Student: Which surface of the target, a bacterial DUF6924 domain-containing protein, does this 73-residue minibinder cover?

Target: MPVSTLPQTLNSLVLRTDFSDDAAWHAVCAASSAPSPEGFAAGLSFVSELRFAGLTIEEVMALAGSPRRSFVFVVDGVTVRDSEMPILVIDLLREPGRWFRVVPARMWSVENNLSLANMDFANFADNVDPDGTFRGFG

Starting binder: MSKSVKIYRAKLEKAETSDEILEVVEEHRKNKGVKEPSANLEDLAEEFSAEAIKEQLLKRIENGYGPKDFEEV

In silico complex, binder last:
């Protein structure tokens, strides 16, 4: 059950659900962790366990654990096949199941603003580009 | 750093208990009009000390809280 399957961490979680390409996974982890030129970075913990392969959004949402989370990042087949590596972001609290994608270079903005209660999930989800990917506010 | 973020950081620096940290976070959330609660502090306090929680929040502020394009609505 979820309480024993997700790590206990103060960081936000990045859950791997596509295991077809280890090199792509490592590239995503490196890109999402990299500080911006200004020195901004996300606090992330990466979870790479085969039992999570192929999980749907609904199944990821069912992985509730301690601490209870308001959102989660997912690296799925779309992320690994696209050169921009768009990472899935899933709301677990106010609009559960709502999602958008974020490019790794803006991961810090989503992660920090949500984790500090400075912005709502909708502030990012309402500001995606036409393809559903958040690349910044402007 | 915006005025509201400077106040948030200063209040966090003074907080000593998990309850005080929660109060600071909730005050900031309400001031910003944020509808979703922050991280579930009660859950965090079961596994992490107040000092560790405070350190992580302060680190997040330094790591890019309130990017400049966010402040230019």
């Amino acid at each position: 059950m979820p309480v024993s399957t997700l790590p206990q961490t103060l960081n936000s979680l990045v859950l791997r659900t596509d295991f077809s390409d280890d090199a792509a996974w490592h590239a995503v982890c490196a890109a999402s962790s990299a500080p911006s030129p200004e020195g901004f970075a996300a606090g992330l913990s990466f979870v790479s366990e085969l039992r999570f392969a192929g999980l749907t959004i609904e199944e990821v949402m069912a992985l509730a654990g301690s601490p209870r989370r308001s959102f989660v990042f997912v690296v799925d087949g779309v992320t690994v096949r696209d050169s921009e590596m768009p990472i899935l972001v899933i709301d677990l609290l106010r609009e559960p199941g709502r999602w958008f994608r974020v490019v790794p270079a803006r991961m810090w903005s989503v992660e920090n603003n949500l984790s500090l209660a400075n912005m709502d999930f909708a502030n990012f989800a309402d500001n995606v580009d036409p393809d559903g990917t958040f690349r910044g506010f402007g | 750093m915006s005025k509201s973020v400077k106040i948030y950081r200063a209040k966090l620096e003074k907080a000593e208990t998990s309850d005080e940290i929660l109060e600071v976070v909730e005050e900031h959330r309400k001031n910003k009009g944020v509808k979703e609660p922050s991280a579930n502090l009660e859950d965090l306090a079961e596994e992490f000390s107040a000092e560790a929680i405070k350190e992580q929040l302060l680190k997040r502020i330094e790591n890019g809280y309130g990017p400049k394009d966010f402040e230019e609505v």

Tutor: It covers the target's loop from Gln8 to Asn11, the stretch from Trp108 to Asp120, and nearby loops bearing Arg68, Leu93 and Arg94. All structures and binding effects here are computed estimates, untested by experiment. Each mutation is made in the binder, on the best design so far, and judged against that design.

Student: Tell me whether R29V affects binding.

Tutor: It seems to: predicted binding weakens sharply. Arg29, in the binder's second helix, rests against target Ala117, and with valine no reliable complex emerges. A short, branched side chain may lack the reach and suit the helix poorly, though one lost contact hardly explains so large a drop.

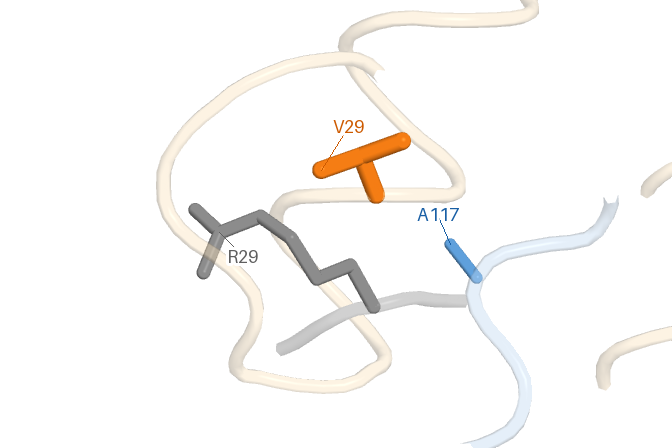
R29V beside target Ala117, with the old side chain gray, the new one orange and target residues blue. Throughout, dashed lines are the polar contacts of just the one model drawn; the text counts only contacts that most of the models share.

Student: Is S38A+E72L likely to hurt the interaction?

Tutor: No, it should help, and this becomes the best design so far. The binder's loop residue Ser38 only grazes target Ala117, whereas alanine packs against target Ser115 and forms a backbone hydrogen bond to target Ser70. Binder Asn63 also settles against target Ala41. Position 72, near the binder's end, makes no lasting contact with either side chain here. The loop may sit more snugly, but neither mutation can be credited alone.

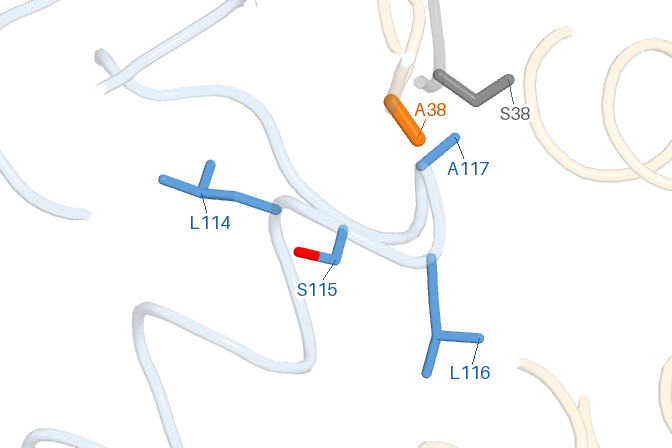
S38A with target Leu114, Ser115, Leu116 and Ala117.

Student: E36D: keep or toss?

Tutor: Toss; predicted binding worsens. The binder's loop residue Glu36 lies against target Arg94 and hydrogen-bonds through its backbone to target Asp120, despite the like charges of Asp120 and Asp91. With aspartate the binder docks differently, and this residue meets target Arg69, Ser70 and Phe71, hydrogen-bonding to the serine. The charge is unchanged, so the shorter side chain may be the trouble.

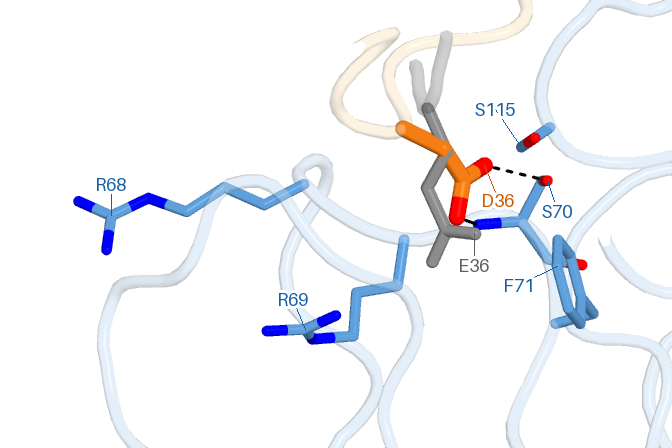
E36D near target Arg69, Ser70 and Phe71, with the old binder laid onto the new pose.

Student: Does Q56S change how the binder binds?

Tutor: It seems to: predicted binding improves, so Ser56 is carried forward. In the binder's fourth helix, Gln56 packs on target Leu10 and hydrogen-bonds to target Asn11. Serine retains only the packing, and binder Asn63 loses its contacts with target Ala41 and Asn112. These losses don't explain a gain; perhaps a small residue fits more easily beside Leu10.

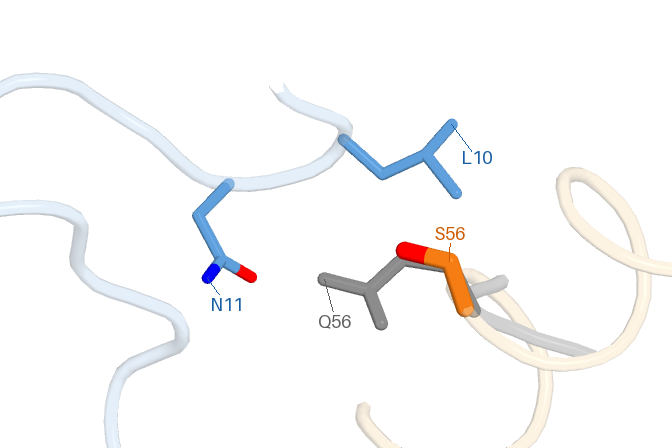
Q56S with target Leu10 and Asn11.

Student: Would N63W harm the interaction?

Tutor: No, it probably stays the same, and Asn63 remains. This residue, late in the binder's fourth helix, now only skims target Gly39, Phe40, Ala41 and Asn112. Tryptophan lays its large ring against Phe40 and Ala41, but extra contact at this edge apparently adds little.

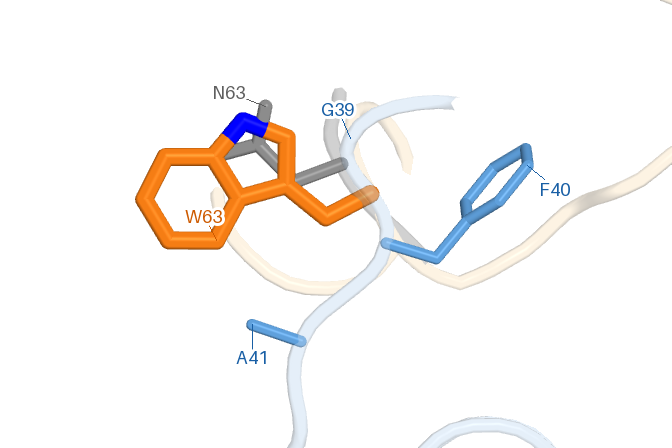
N63W with target Gly39, Phe40 and Ala41.

Student: Y8V: keep or toss, binding-wise?

Tutor: Toss; binding is expected to worsen. From the binder's first helix, Tyr8 packs against target Leu116 and hydrogen-bonds to its backbone. Valine, short and without a hydroxyl, does neither. Binder Ala38 picks up target Ala117, which seemingly cannot compensate.

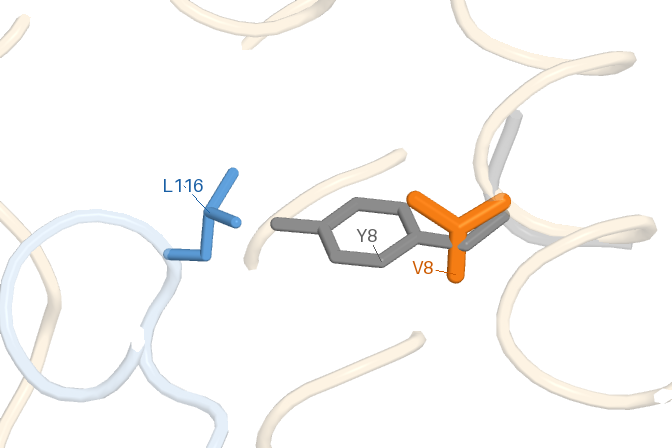
Y8V beside target Leu116.

Student: Tell me whether N63D affects binding.

Tutor: It doesn't appear to in the prediction, so we stay with asparagine. Aspartate just brushes target Gly39 and Phe40. With both a bulky ring and a negative charge tolerated, binder position 63 looks peripheral.

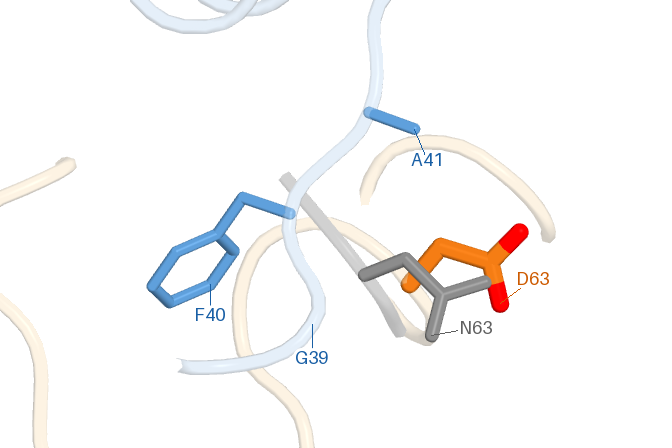
N63D with target Gly39, Phe40 and Ala41.

Student: Is E36R+Y65R likely to hurt?

Tutor: No, the interaction probably stays the same, and the pair is not adopted. Binder Arg36 replaces glutamate's like-charge encounter with a salt bridge to target Asp91, adds hydrogen bonds to target Ser70, and retains the backbone bond to Asp120. In the loop after the binder's fourth helix, Tyr65 packs on target Leu116 and Asn118, while arginine hardly reaches target Phe40. Elsewhere, binder Glu71 gains a salt bridge to target Arg106, and binder Asp43 loses a hydrogen bond to the backbone of target Arg68. Gains and losses may cancel, but the two mutations cannot be separated.

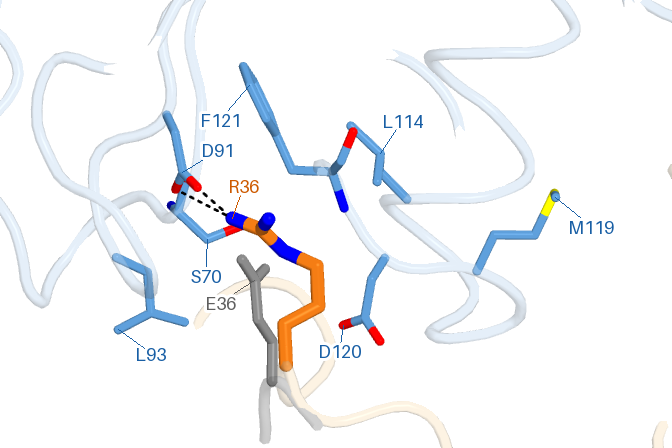
E36R with target Ser70, Asp91, Leu93 and Asp120.

Student: F48E: keep or toss?

Tutor: Toss; modelled binding worsens. Phe48, in the loop between the binder's third and fourth helices, spreads across target Gln8, Thr9 and Leu10. Glutamate holds only Leu10, the binder shifts, and its Asp43 and Tyr65 lose contacts too. A flexible, charged side chain is probably a poor substitute for a flat ring on this uncharged stretch.

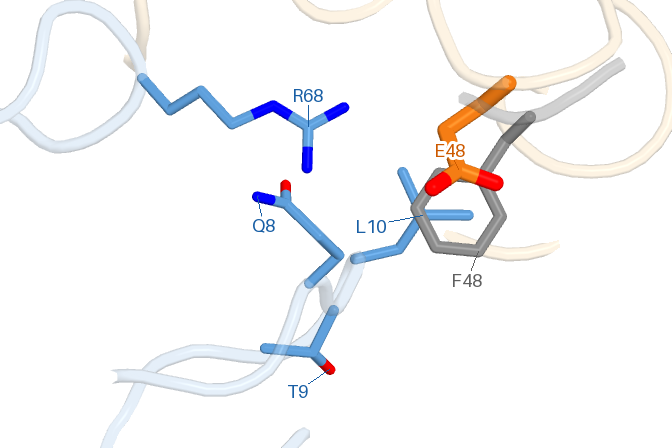
F48E with target Gln8, Thr9, Leu10 and Arg68.

Student: Does H28Q affect binding?

Tutor: It seems to: predicted binding falls steeply. His28, in the binder's second helix, hydrogen-bonds to target Asn118, which glutamine scarcely contacts. Glutamine can form hydrogen bonds too, so the rigid histidine ring probably matters for holding a polar atom in just the right place.

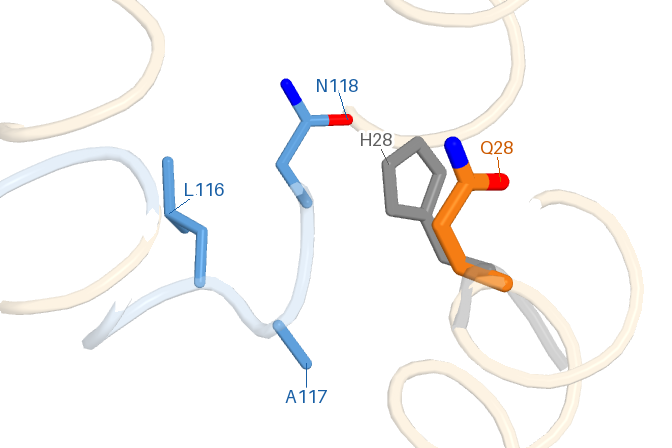
H28Q with target Leu116, Ala117 and Asn118.

Student: Would G64A weaken the interaction?

Tutor: No, it probably stays the same, and glycine remains. At the end of the binder's fourth helix, Gly64 lies loosely by target Phe40, Trp108 and Asn112, while alanine just grazes target Glu38. Binder Asn40 gains a hydrogen bond to the backbone of target Arg69, and binder Tyr65 leaves target Leu116 and Asn118. The added methyl seems to find nothing useful to fill.

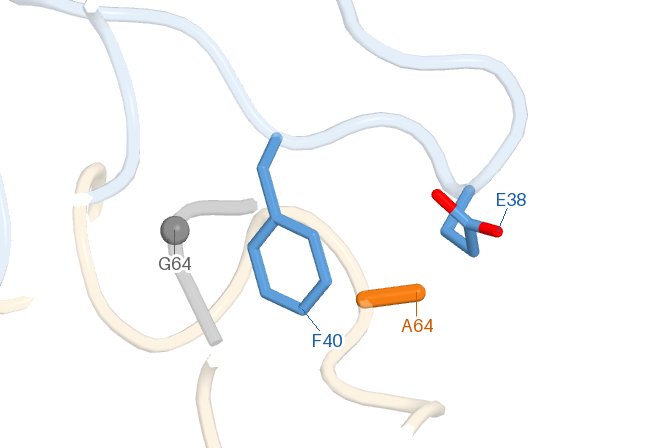
G64A near target Glu38 and Phe40, with the old binder laid onto the new pose.

Student: F48Y: keep or toss?

Tutor: Keep; predicted binding improves, making this the best design so far. Like phenylalanine, the binder's Tyr48 covers target Thr9 and Leu10, but it also hydrogen-bonds to the backbone of target Gln8. Binder Leu44 now packs on Gln8 too. The likely benefit is a polar anchor added without giving up the ring.

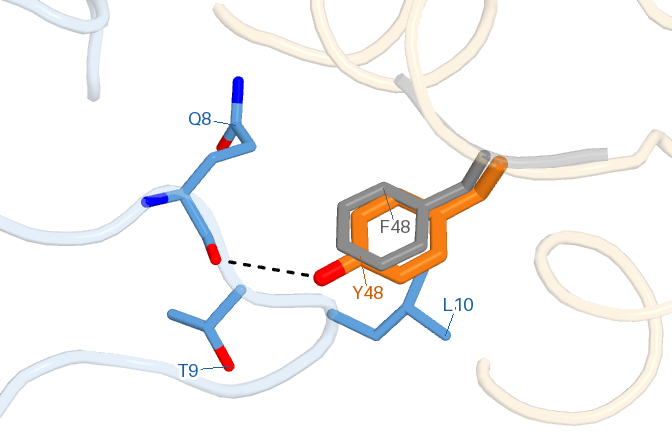
F48Y with target Gln8, Thr9 and Leu10.

Student: Tell me whether Y48D changes binding.

Tutor: It seems to: predicted binding weakens. Aspartate loses tyrosine's hydrogen bond and packing, keeping only a faint touch on target Leu10. Binder Ile53 gains contact with Leu10, but binder Glu47 lets go of target Gln8. Both acidic replacements thus suggest that this spot needs a broad, uncharged side chain.

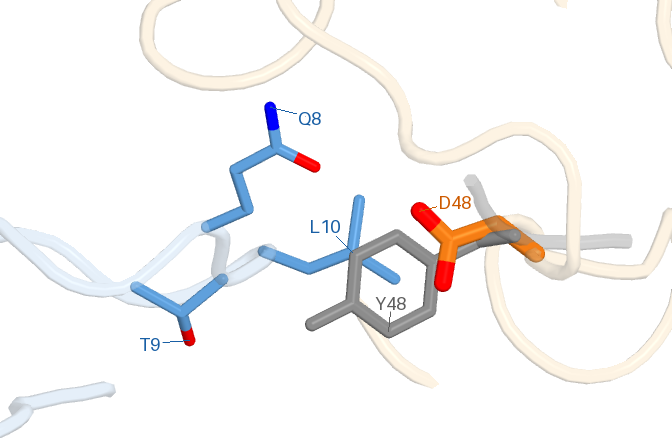
Y48D with target Gln8, Thr9 and Leu10.

Student: Is P37L likely to hurt the interaction?

Tutor: Yes, it likely hurts badly. The binder's Pro37 sits against target Leu93, and with leucine the model finds no dependable binding arrangement. Both residues are nonpolar, so shape is the likelier cause: proline restricts the backbone and may brace the loop that runs along the target.

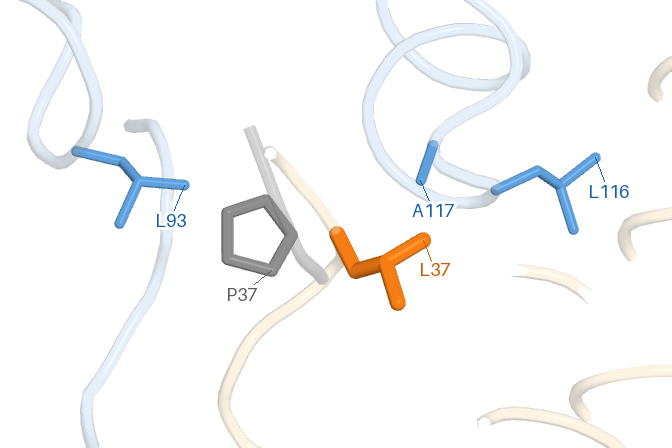
P37L with target Leu93, Leu116 and Ala117.

Student: E36D, now with Ser56 and Tyr48 in place: keep or toss?

Tutor: Toss; predicted binding is far worse. Binder Glu36 still contacts target Arg94 and Asp120, while aspartate this time yields no convincing complex. Since the design containing Arg36 holds up, this position may need length more than a particular charge.

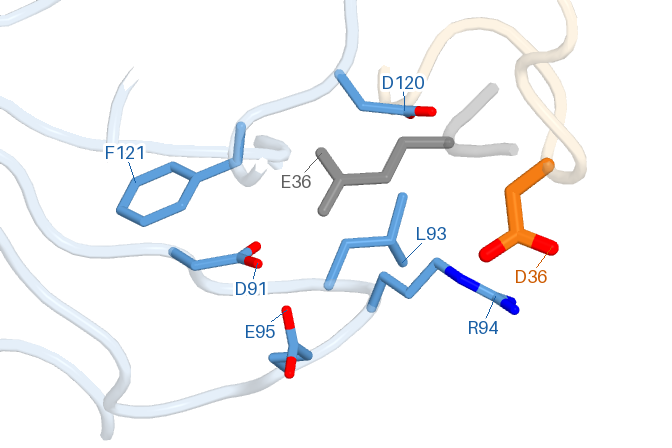
E36D near target Asp91, Arg94 and Asp120, with the variant laid onto the earlier design's pose.

Student: Does V34T affect how the binder binds?

Tutor: It seems to: modelled binding weakens. The binder's loop residue Val34 nestles against target Ala117, Asn118, Met119 and Asp120. Threonine, similar in shape, retains most of that packing and adds hydrogen bonds to the backbones of Ala117 and Asn118. Those bonds may not repay the cost of taking a hydroxyl out of water where a methyl fits well.

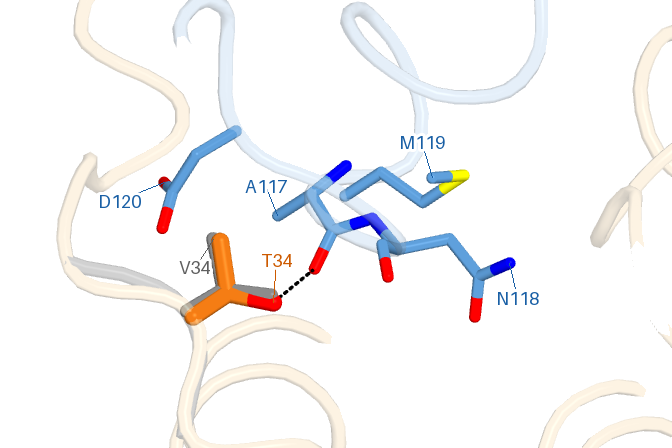
V34T with target Ala117, Asn118, Met119 and Asp120.

Student: Would Y65L harm the interaction?

Tutor: No, it probably stays the same, and tyrosine remains. In the best design so far, binder Tyr65 no longer has a consistent target contact, and leucine only brushes target Phe40. There seems little to lose or gain.

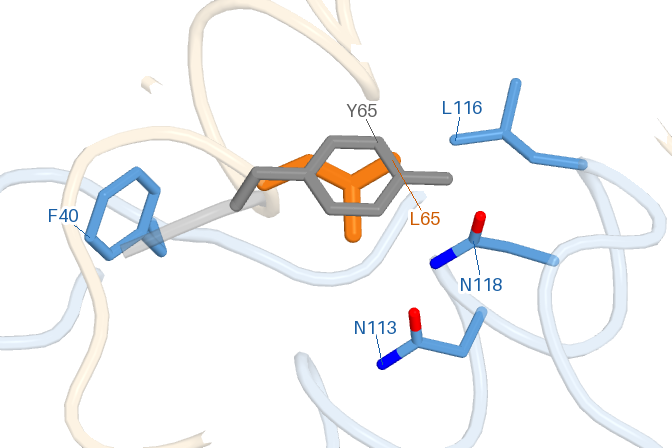
Y65L with target Phe40, Asn113, Leu116 and Asn118.

Student: Which design is best overall?

Tutor: The one carrying S38A+F48Y+Q56S+E72L, predicted to bind far better than the start, with a confidently modelled interface. In it, binder Leu72 packs against target Met119.

Final binder: MSKSVKIYRAKLEKAETSDEILEVVEEHRKNKGVKEPAANLEDLAEEYSAEAIKESLLKRIENGYGPKDFELV

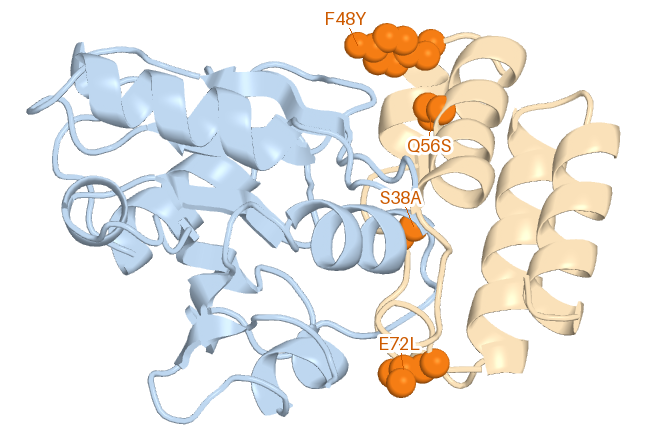
The final complex, with the target pale blue, the binder pale orange and side chains that differ from the start as orange spheres.

Student: So what does this target want from a binder?

Tutor: The predictions favor a grip on two patches. Along the target's Gln8 to Leu10, they favor an aromatic ring at binder position 48, best of those tried a hydrogen-bonding tyrosine, and a small serine at 56. Along the target's Leu116 to Asp120, they favor the binder's far-reaching Tyr8 and Arg29, hydrogen-bonding His28 and nonpolar Val34, with a long side chain at 36 and rigid Pro37 beside target Leu93. Binder Arg60 spans both patches and forms a salt bridge with target Glu111, though it is never varied. Ala38 and Leu72 are favored as a pair, and positions 63 to 65 look tolerant.

The predictions argue against acidic residues at binder position 48, shortening 8, 29 or 36, a hydroxyl at 34, and replacing His28 or Pro37, even with a residue of similar polarity.